A binder at this site had to cover exposed aromatic and aliphatic side chains while also accommodating the charged groups scattered among them, mostly on loops. Burying an oily surface is generally favorable, but burying a charge without a partner is costly. The target was Lethal(3)malignant brain tumor-like protein 3, and the binder was a nanobody.

Target sequence: MKLEVVDPRVPFLIRVASISEVKGHQVRVSFDGWPDELAVWMDDDSPDIHPVGWCLKTGHPLEPPLSEYHWV

Starting nanobody: QVKLEESGGGLVQAGGSLRLSCAASGSTGSIPLMGWFRQAPGKEREFVADILTRDDKTYYADSVKGRFTIYRDNYKNTVYLQMNSLKPEDTAVYYCNAADGEPPRSYWGQGTQVTVSS

Co-folded model of the target and the binder:
């Protein structure tokens, strides 16, 4: 499942991410194409987690997933 | 608007070393995050390393850990990638990347070719 998530290191950027694990009310967010040590645990209702298409709808720039460019 | 200028690429034998440099201009202050990506022919662009300006914390792709070192100049928006123990699979165009909040986006350099012969 793809998501659009605020990068905790550089919060002005939104990156493509996936959920790699679920534990209770928390989800492990992995940023597509980035090292696993950058993955973060977040509350499932965090305001920094957005559905696919959120950046397009709101006009916020989306940092593309590195891996998605080569799927097509 | 941030502009990135890379240098230091070239041809090197396996086991050799190169140092890449990336100078940033056009920012009104420190650039929060600078780093390196690479792209081999027919492959997707992949993360190599980056460094946070605030605390100099560094992050590396597993494929380069222990061989590559990223660091920056304290007085300039310039980042370096020291590449040691180079392998043919490190052959790629290396791109400098910067994340800046004014405007809030990533910036990319033109790329510098690194070719590692066996």
């Amino acid at each position: 499942m793809k998501l659009e998530v605020v990068d905790p290191r550089v919060p002005f950027l939104i990156r493509v991410a996936s959920i790699s694990e679920v534990k209770g009310h928390q989800v492990r967010v992995s940023f597509d194409g980035w090292p696993d040590e950058l993955a973060v645990w977040m509350d499932d209702d965090s305001p920094d987690i957005h559905p696919v298409g959120w950046c397009l709808k709101t006009g916020h720039p989306l940092e593309p997933p590195l891996s998605e460019y080569h799927w097509v | 608007q941030v502009k990135l200028e890379e240098s230091g690429g070239g041809l090197v034998q396996a086991g050799g070393s190169l140092r890449l440099s990336c100078a940033a201009s056009g920012s009104t202050g420190s650039i929060p995050l600078m780093g390196w990506f690479r792209q081999a022919p027919g492959k997707e662009r992949e993360f190599v390393a980056d460094i946070l300006t605030r605390d100099d914390k560094t992050y590396y792709a597993d494929s380069v850990k222990g061989r590559f070192t990223i660091y920056r100049d304290n007085y300039k928006n310039t980042v370096y990638l020291q590449m040691n123990s180079l392998k043919p699979e490190d052959t790629a165009v290396y791109y400098c990347n910067a994340a800046d909040g004014e405007p809030p986006r990533s910036y990319w350099g033109q790329g510098t070719q690194v070719t590692v012969s066996s």

All structures and outcomes described here are model predictions, and experiments might show otherwise. Residues are numbered sequentially along each chain, without an antibody numbering scheme.

At the start, the nanobody's Asp50, Leu52 and Tyr59 in CDR2 surrounded the target's Arg9, while Leu33 in CDR1 covered Arg9 and Val10. The binder's Pro32, Ala99 and Pro104 met the target's Phe12, and its Ser106 hydrogen-bonded to the target's Glu63. Framework residues Phe37 and Phe47 lay against the target's Trp34. Each variant was made from the best design so far, called the parent.

## Variant 1: position 50

D50E, in CDR2, ranked far lower than the starting design. Asp50 had formed a salt bridge with the target's Arg9. Glutamate kept the charge and added a methylene, yet the model could no longer place the nanobody reliably. The extra reach may have fitted poorly in this background, and the starting design remained the parent.

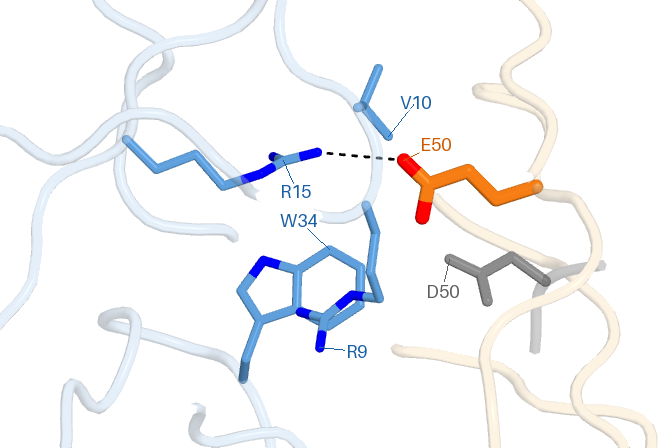
D50E near the target's Arg9, Val10, Arg15 and Trp34, with the old side chain gray, the new one orange and target residues blue. The close-ups each come from a single predicted structure, whose polar contacts are dashed; the text follows the consensus of the predictions, so the two can differ.

## Variant 2: positions 101 and 104

The CDR3 pair G101E and P104L was expected to help binding. Gly101 had only grazed the target's Phe12, whereas Glu101 lay against it, presumably through its methylenes. Leu104 kept proline's contact with Phe12 and also reached the target's Pro61. Fuller coverage of the aromatic ring is a plausible explanation, though neither substitution was tested alone. Both were carried forward.

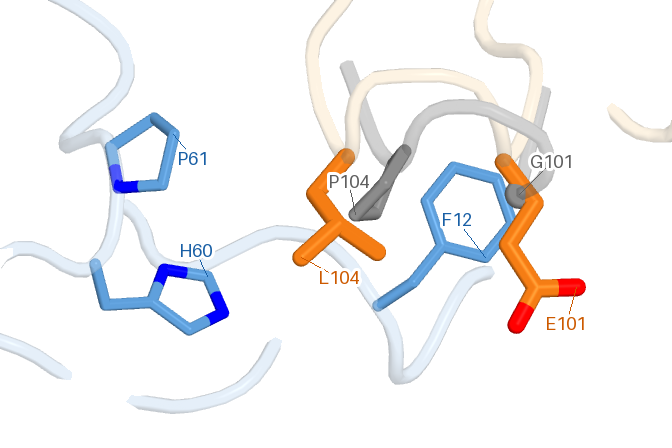
G101E and P104L beside the target's Phe12, His60 and Pro61.

## Variant 3: positions 50 and 100

Combining D50E with D100F in CDR3 gave a higher rank. Glu50 kept the salt bridge to the target's Arg9 and added a hydrogen bond to its Trp34. Phe100, like the aspartate before it, hardly met the target's Phe12, and the binder's Ser106 lost its backbone hydrogen bond to Glu63.

Since D50E alone had fared badly, its effect apparently depended on CDR3, through D100F, the earlier substitutions or their combination. This variant became the parent.

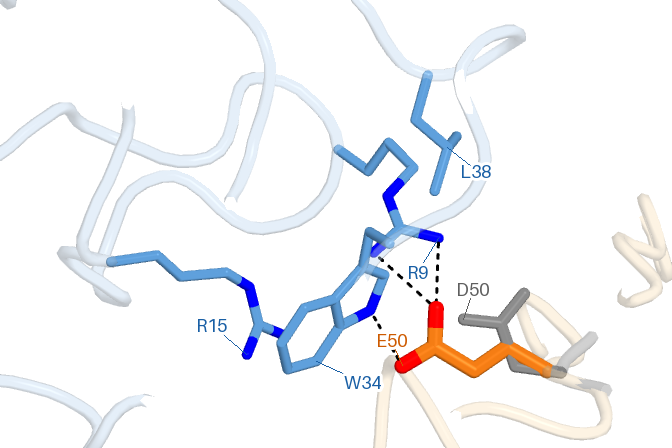
D50E among the target's Arg9, Arg15, Trp34 and Leu38.

## Variant 4: positions 33 and 50

L33A with E50L was expected to hurt binding severely. Alanine removed most of the CDR1 side chain that had covered the target's Arg9 and Val10, and leucine could not reproduce Glu50's polar bonds to Arg9 and Trp34. No dependable complex emerged, and either loss could have been responsible.

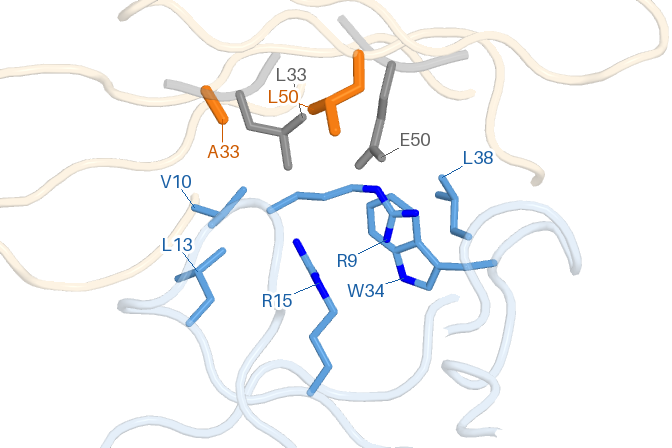
L33A and E50L with the target's Arg9, Val10, Trp34 and nearby residues.

## Variant 5: positions 52 and 100

With L52D and F100T, the design ranked much lower. Leu52 in CDR2 had rested against the target's Arg9, but Asp52 scarcely reached it despite the complementary charge. Thr100 stayed marginal to Phe12.

The binder's Arg54 gained a hydrogen bond to the Arg9 backbone, while its Pro32 left Phe12 and its Gln39 lost contacts that the parent made with the target's Tyr69 and Trp71. These scattered changes suggested a shift of the whole nanobody.

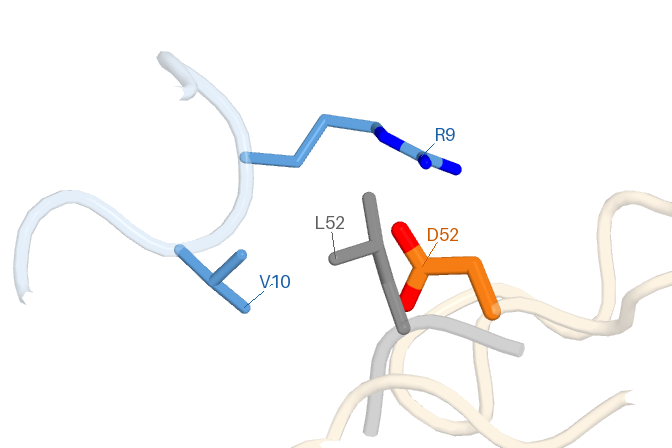
L52D next to the target's Arg9 and Val10.

## Variant 6: positions 100 and 106

F100I and S106R, both in CDR3, sent the ranking far down. Ser106 had hydrogen-bonded to the target's Glu63, and arginine could in principle have formed a salt bridge there. Instead, the binding arrangement became uncertain. Arginine may have been too long, although a contribution from Ile100 could not be excluded.

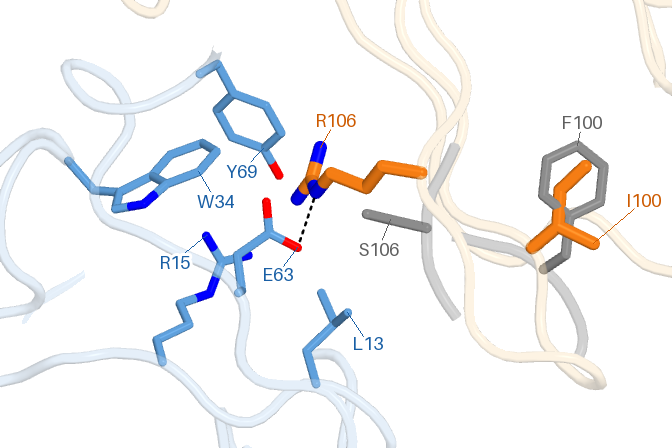
S106R and F100I with the target's Leu13, Arg15, Trp34, Glu63 and Tyr69.

## Variant 7: positions 100 and 105

Pairing F100I with R105Y was also expected to hurt considerably. Arg105 in CDR3 had only brushed the target's Phe12, Leu13 and Glu63, whereas Tyr105 settled against Pro61. Ile100 remained peripheral. The binder's Ala99 gained contact with the target's Val10, but framework Trp108 came away from the target's Leu66. The new contacts may have come at the cost of how the loop sat as a whole.

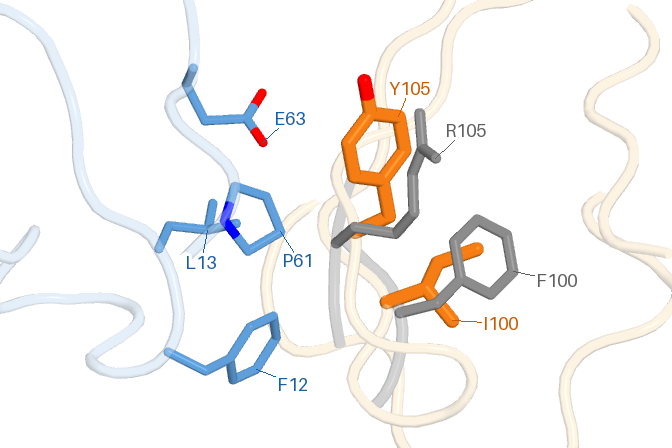
R105Y and F100I near the target's Phe12, Leu13, Pro61 and Glu63.

## Variant 8: positions 33 and 106

The variant carrying L33T and S106Y ranked far below the parent. Threonine offered a shorter, more polar cover for the target's Arg9 and Val10. Tyrosine retained a hydroxyl but held it much farther out than the serine that had bonded to Glu63. The model found no convincing placement, leaving the two effects unresolved.

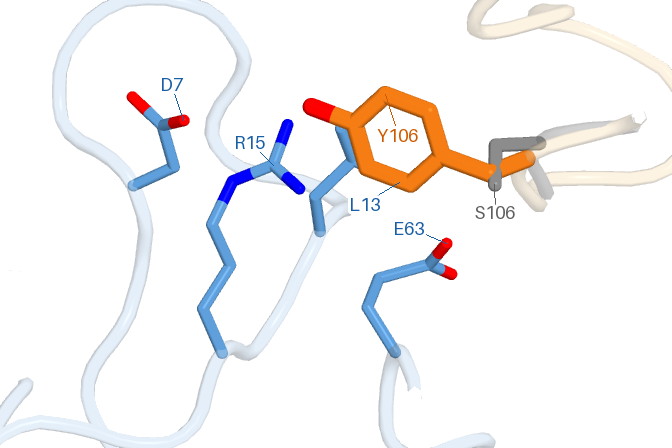
S106Y laid onto the parent's pose, with the target's Asp7, Leu13, Arg15 and Glu63.

## Variant 9: positions 33 and 52

Together, L33D and L52Y were expected to hurt greatly. Both leucines had flanked the target's Arg9, and the complex became uncertain without them. Aspartate probably put a charge against the hydrophobic Val10, while tyrosine may have crowded the arginine.

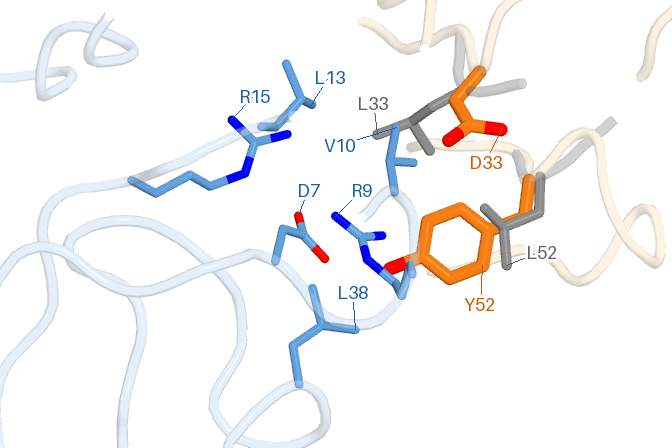
L33D and L52Y laid onto the parent's pose, around the target's Arg9, Val10 and neighbors.

## Variant 10: positions 99 and 104

A99L and L104V in CDR3 lowered the rank sharply. In the parent, Ala99 touched the target's Phe12 and Leu13, but Leu99 kept only Leu13. Val104 met Phe12 and Pro61, where the parent's leucine now met only Phe12.

The binder's Ser106 recovered its backbone bond to Glu63. However, its Leu33 lost Val10, and framework Gln39 and Pro41 lost Tyr69 and Trp71, respectively. Added bulk at position 99 may have pushed the surfaces out of register.

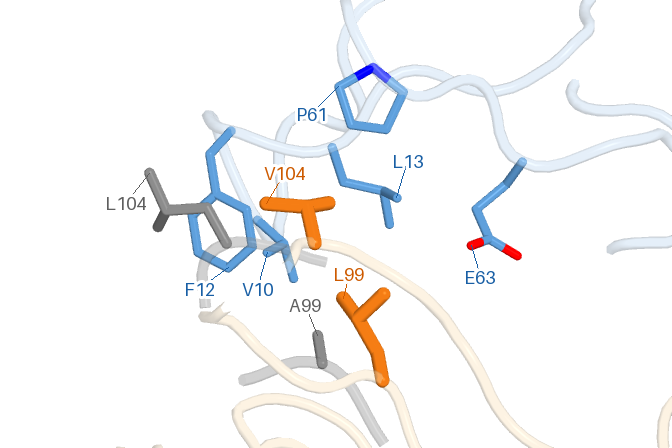
A99L and L104V with the target's Val10, Phe12, Leu13, Pro61 and Glu63.

## Variant 11: position 33

On its own, L33M ranked far lower. Methionine is hydrophobic and close to leucine in size, yet the model could not settle on a complex. This suggested that the surface formed by the target's Arg9 and Val10 suited leucine's branched shape in particular.

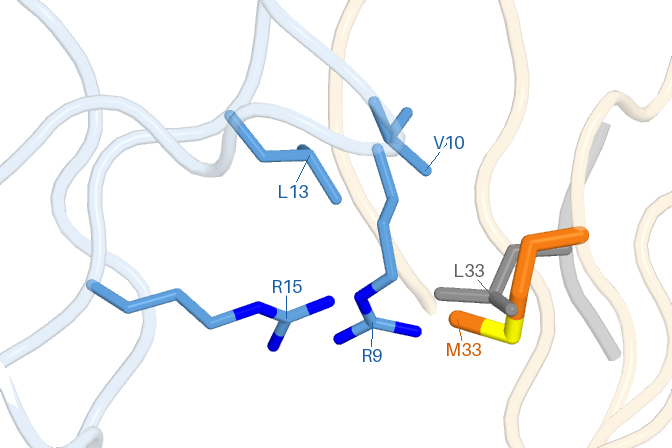
L33M beside the target's Arg9, Val10, Leu13 and Arg15.

## Variant 12: position 106

The single substitution S106N was expected to hurt substantially. Asparagine can donate a hydrogen bond, as serine had to the target's Glu63, but no reliable binding geometry resulted. Even a modest increase in size seemed too much here.

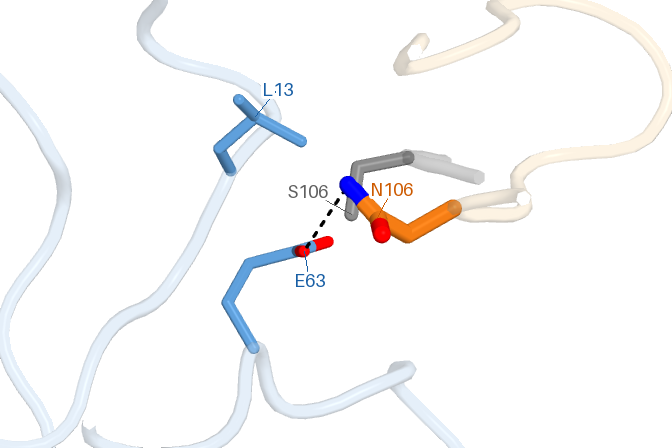
S106N near the target's Leu13 and Glu63.

## Variant 13: positions 52 and 104

L52Y combined with L104T fell far below the parent in rank. One substitution put a broad ring where leucine had met the target's Arg9, and the other placed a small polar group by Phe12. The nanobody's position was left in doubt. Both designs containing Tyr52 had fared badly, but neither isolated it.

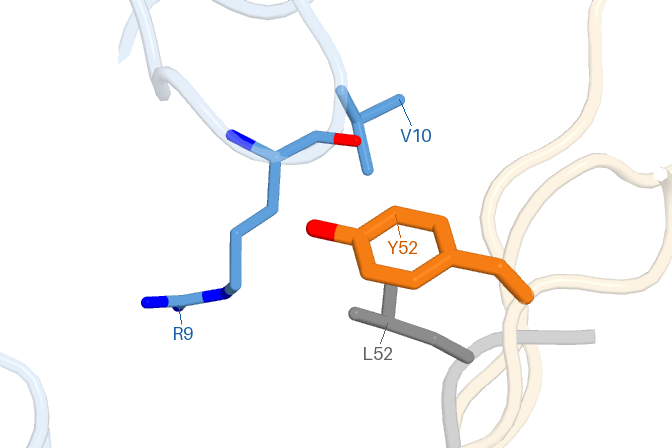
L52Y beside the target's Arg9 and Val10.

## Variant 14: position 103

P103E, in CDR3, was expected to help. Neither proline nor glutamate made lasting contact with the target, so the effect was probably indirect. The binder's Arg105 now lay against the target's Pro61 and its Ser106 regained the backbone bond to Glu63, although its Gln39 lost Trp71. Removing proline's backbone constraint may have let the loop settle better. This variant became the parent.

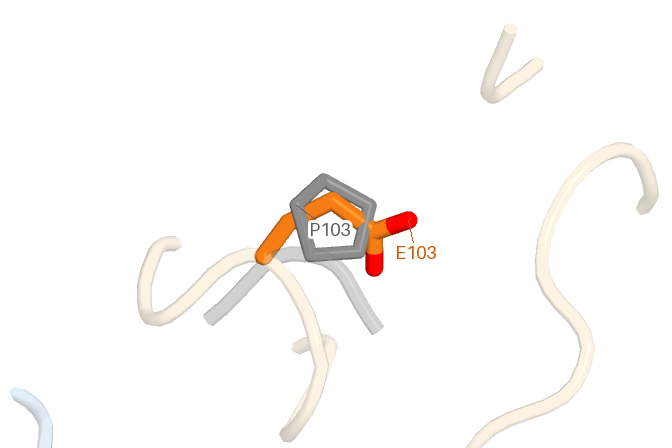
P103E, with no target residue close enough to be drawn.

## Variant 15: position 99

A99L alone ranked much lower than the new parent. Leucine reached the target's Val10 and kept Leu13, but again gave up Phe12. The binder's Arg105 lost Pro61 and its Gln39 no longer rested on Tyr69, while its Lys65 regained a salt bridge to the target's Glu37. The result supported the inference that position 99 had little spare room.

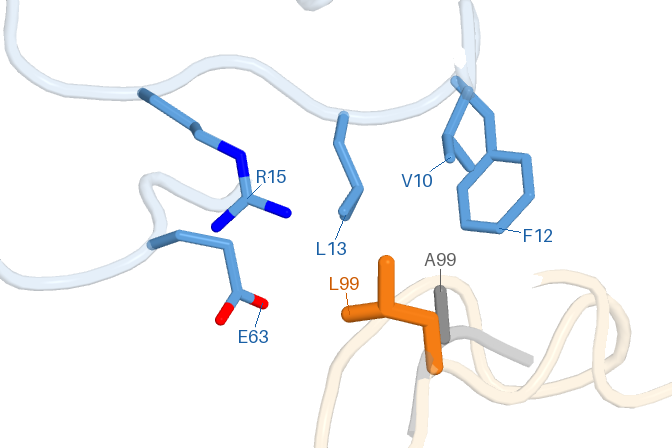
A99L among the target's Val10, Phe12, Leu13, Arg15 and Glu63.

## Variant 16: positions 100 and 105

F100V with R105V left the ranking about unchanged. Val100 remained at the fringe of the target's Phe12, and Val105 preserved the Pro61 contact, suggesting that it needed no positive charge. In the framework, Gln39 traded packing against Tyr69 for Trp71, Val93 also reached Trp71, and Lys65 paired with Glu37. The contacts did not explain why Val100 was tolerated here when designs with Ile100 or Thr100 had fared badly. The parent was kept.

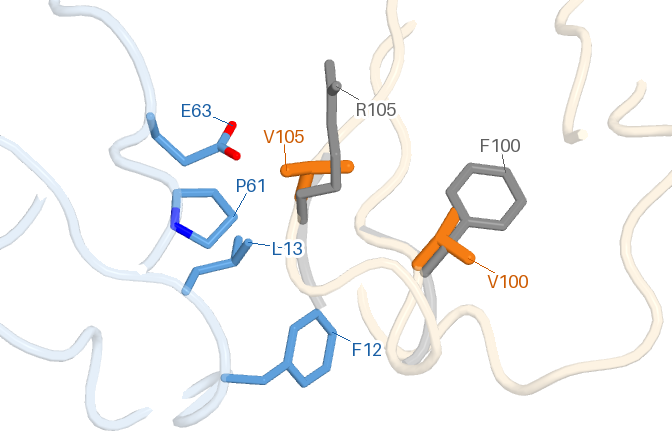
R105V and F100V near the target's Phe12, Leu13, Pro61 and Glu63.

## Variant 17: position 106

Tested alone, S106Y was expected to hurt markedly. The parent's serine engaged the target's Glu63 through both backbone and side chain, and with tyrosine no trustworthy complex appeared. As with asparagine and arginine, a larger residue probably prevented that close approach.

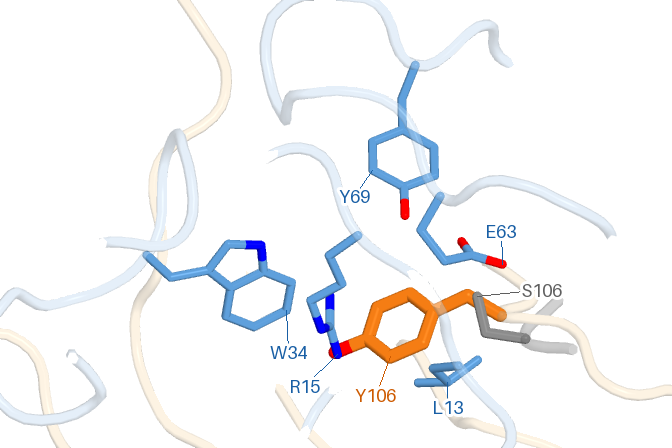
S106Y with the target's Leu13, Arg15, Trp34, Glu63 and Tyr69.

## Variant 18: position 104

L104F ranked about level with the parent. Phenylalanine lay against the target's Phe12 just as leucine had, so pairing the aromatic rings offered no evident advantage. Leu104 was retained.

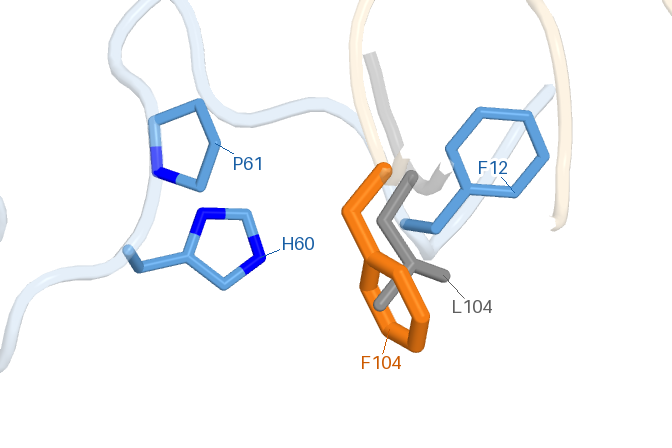
L104F beside the target's Phe12, His60 and Pro61.

## The resulting design

Variant 14 was the best overall, carrying D50E, D100F, G101E, P103E and P104L. It ranked far higher than the starting nanobody, and its interface was predicted with confidence.

Final nanobody: QVKLEESGGGLVQAGGSLRLSCAASGSTGSIPLMGWFRQAPGKEREFVAEILTRDDKTYYADSVKGRFTIYRDNYKNTVYLQMNSLKPEDTAVYYCNAAFEEELRSYWGQGTQVTVSS

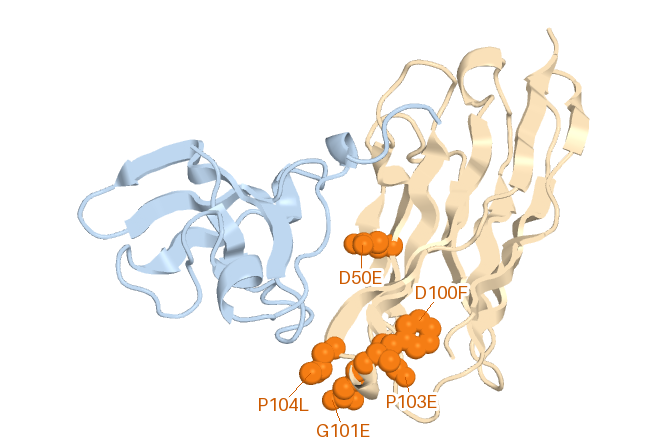
The whole final complex, with the target pale blue, the binder pale orange and side chains that differ from the start shown as orange spheres.

## What the predictions favored

Around the target's Arg9, the predictions favored an acid at binder position 50, with Leu33, Leu52 and Tyr59 alongside. Glutamate also reached Trp34, but was favorable only with the altered CDR3. Every design that replaced either leucine ranked far lower, though only L33M isolated the effect.

At the target's Phe12, the favored arrangement was Pro32, a small Ala99, Glu101 and leucine or phenylalanine at position 104. Glu63 was best served by Ser106. Positions 100 and 105 tolerated valine together, and glutamate outranked proline at position 103 without steady target contact.

The framework completed the interface, with Phe37 and Phe47 on the target's Trp34, and Gln39, Arg45 and Trp108 on its Tyr69. These positions were never varied, so their preferences remained unknown. The clearest changes to avoid were enlarging Ala99 or Ser106 and replacing Leu33, even with a chemically similar residue.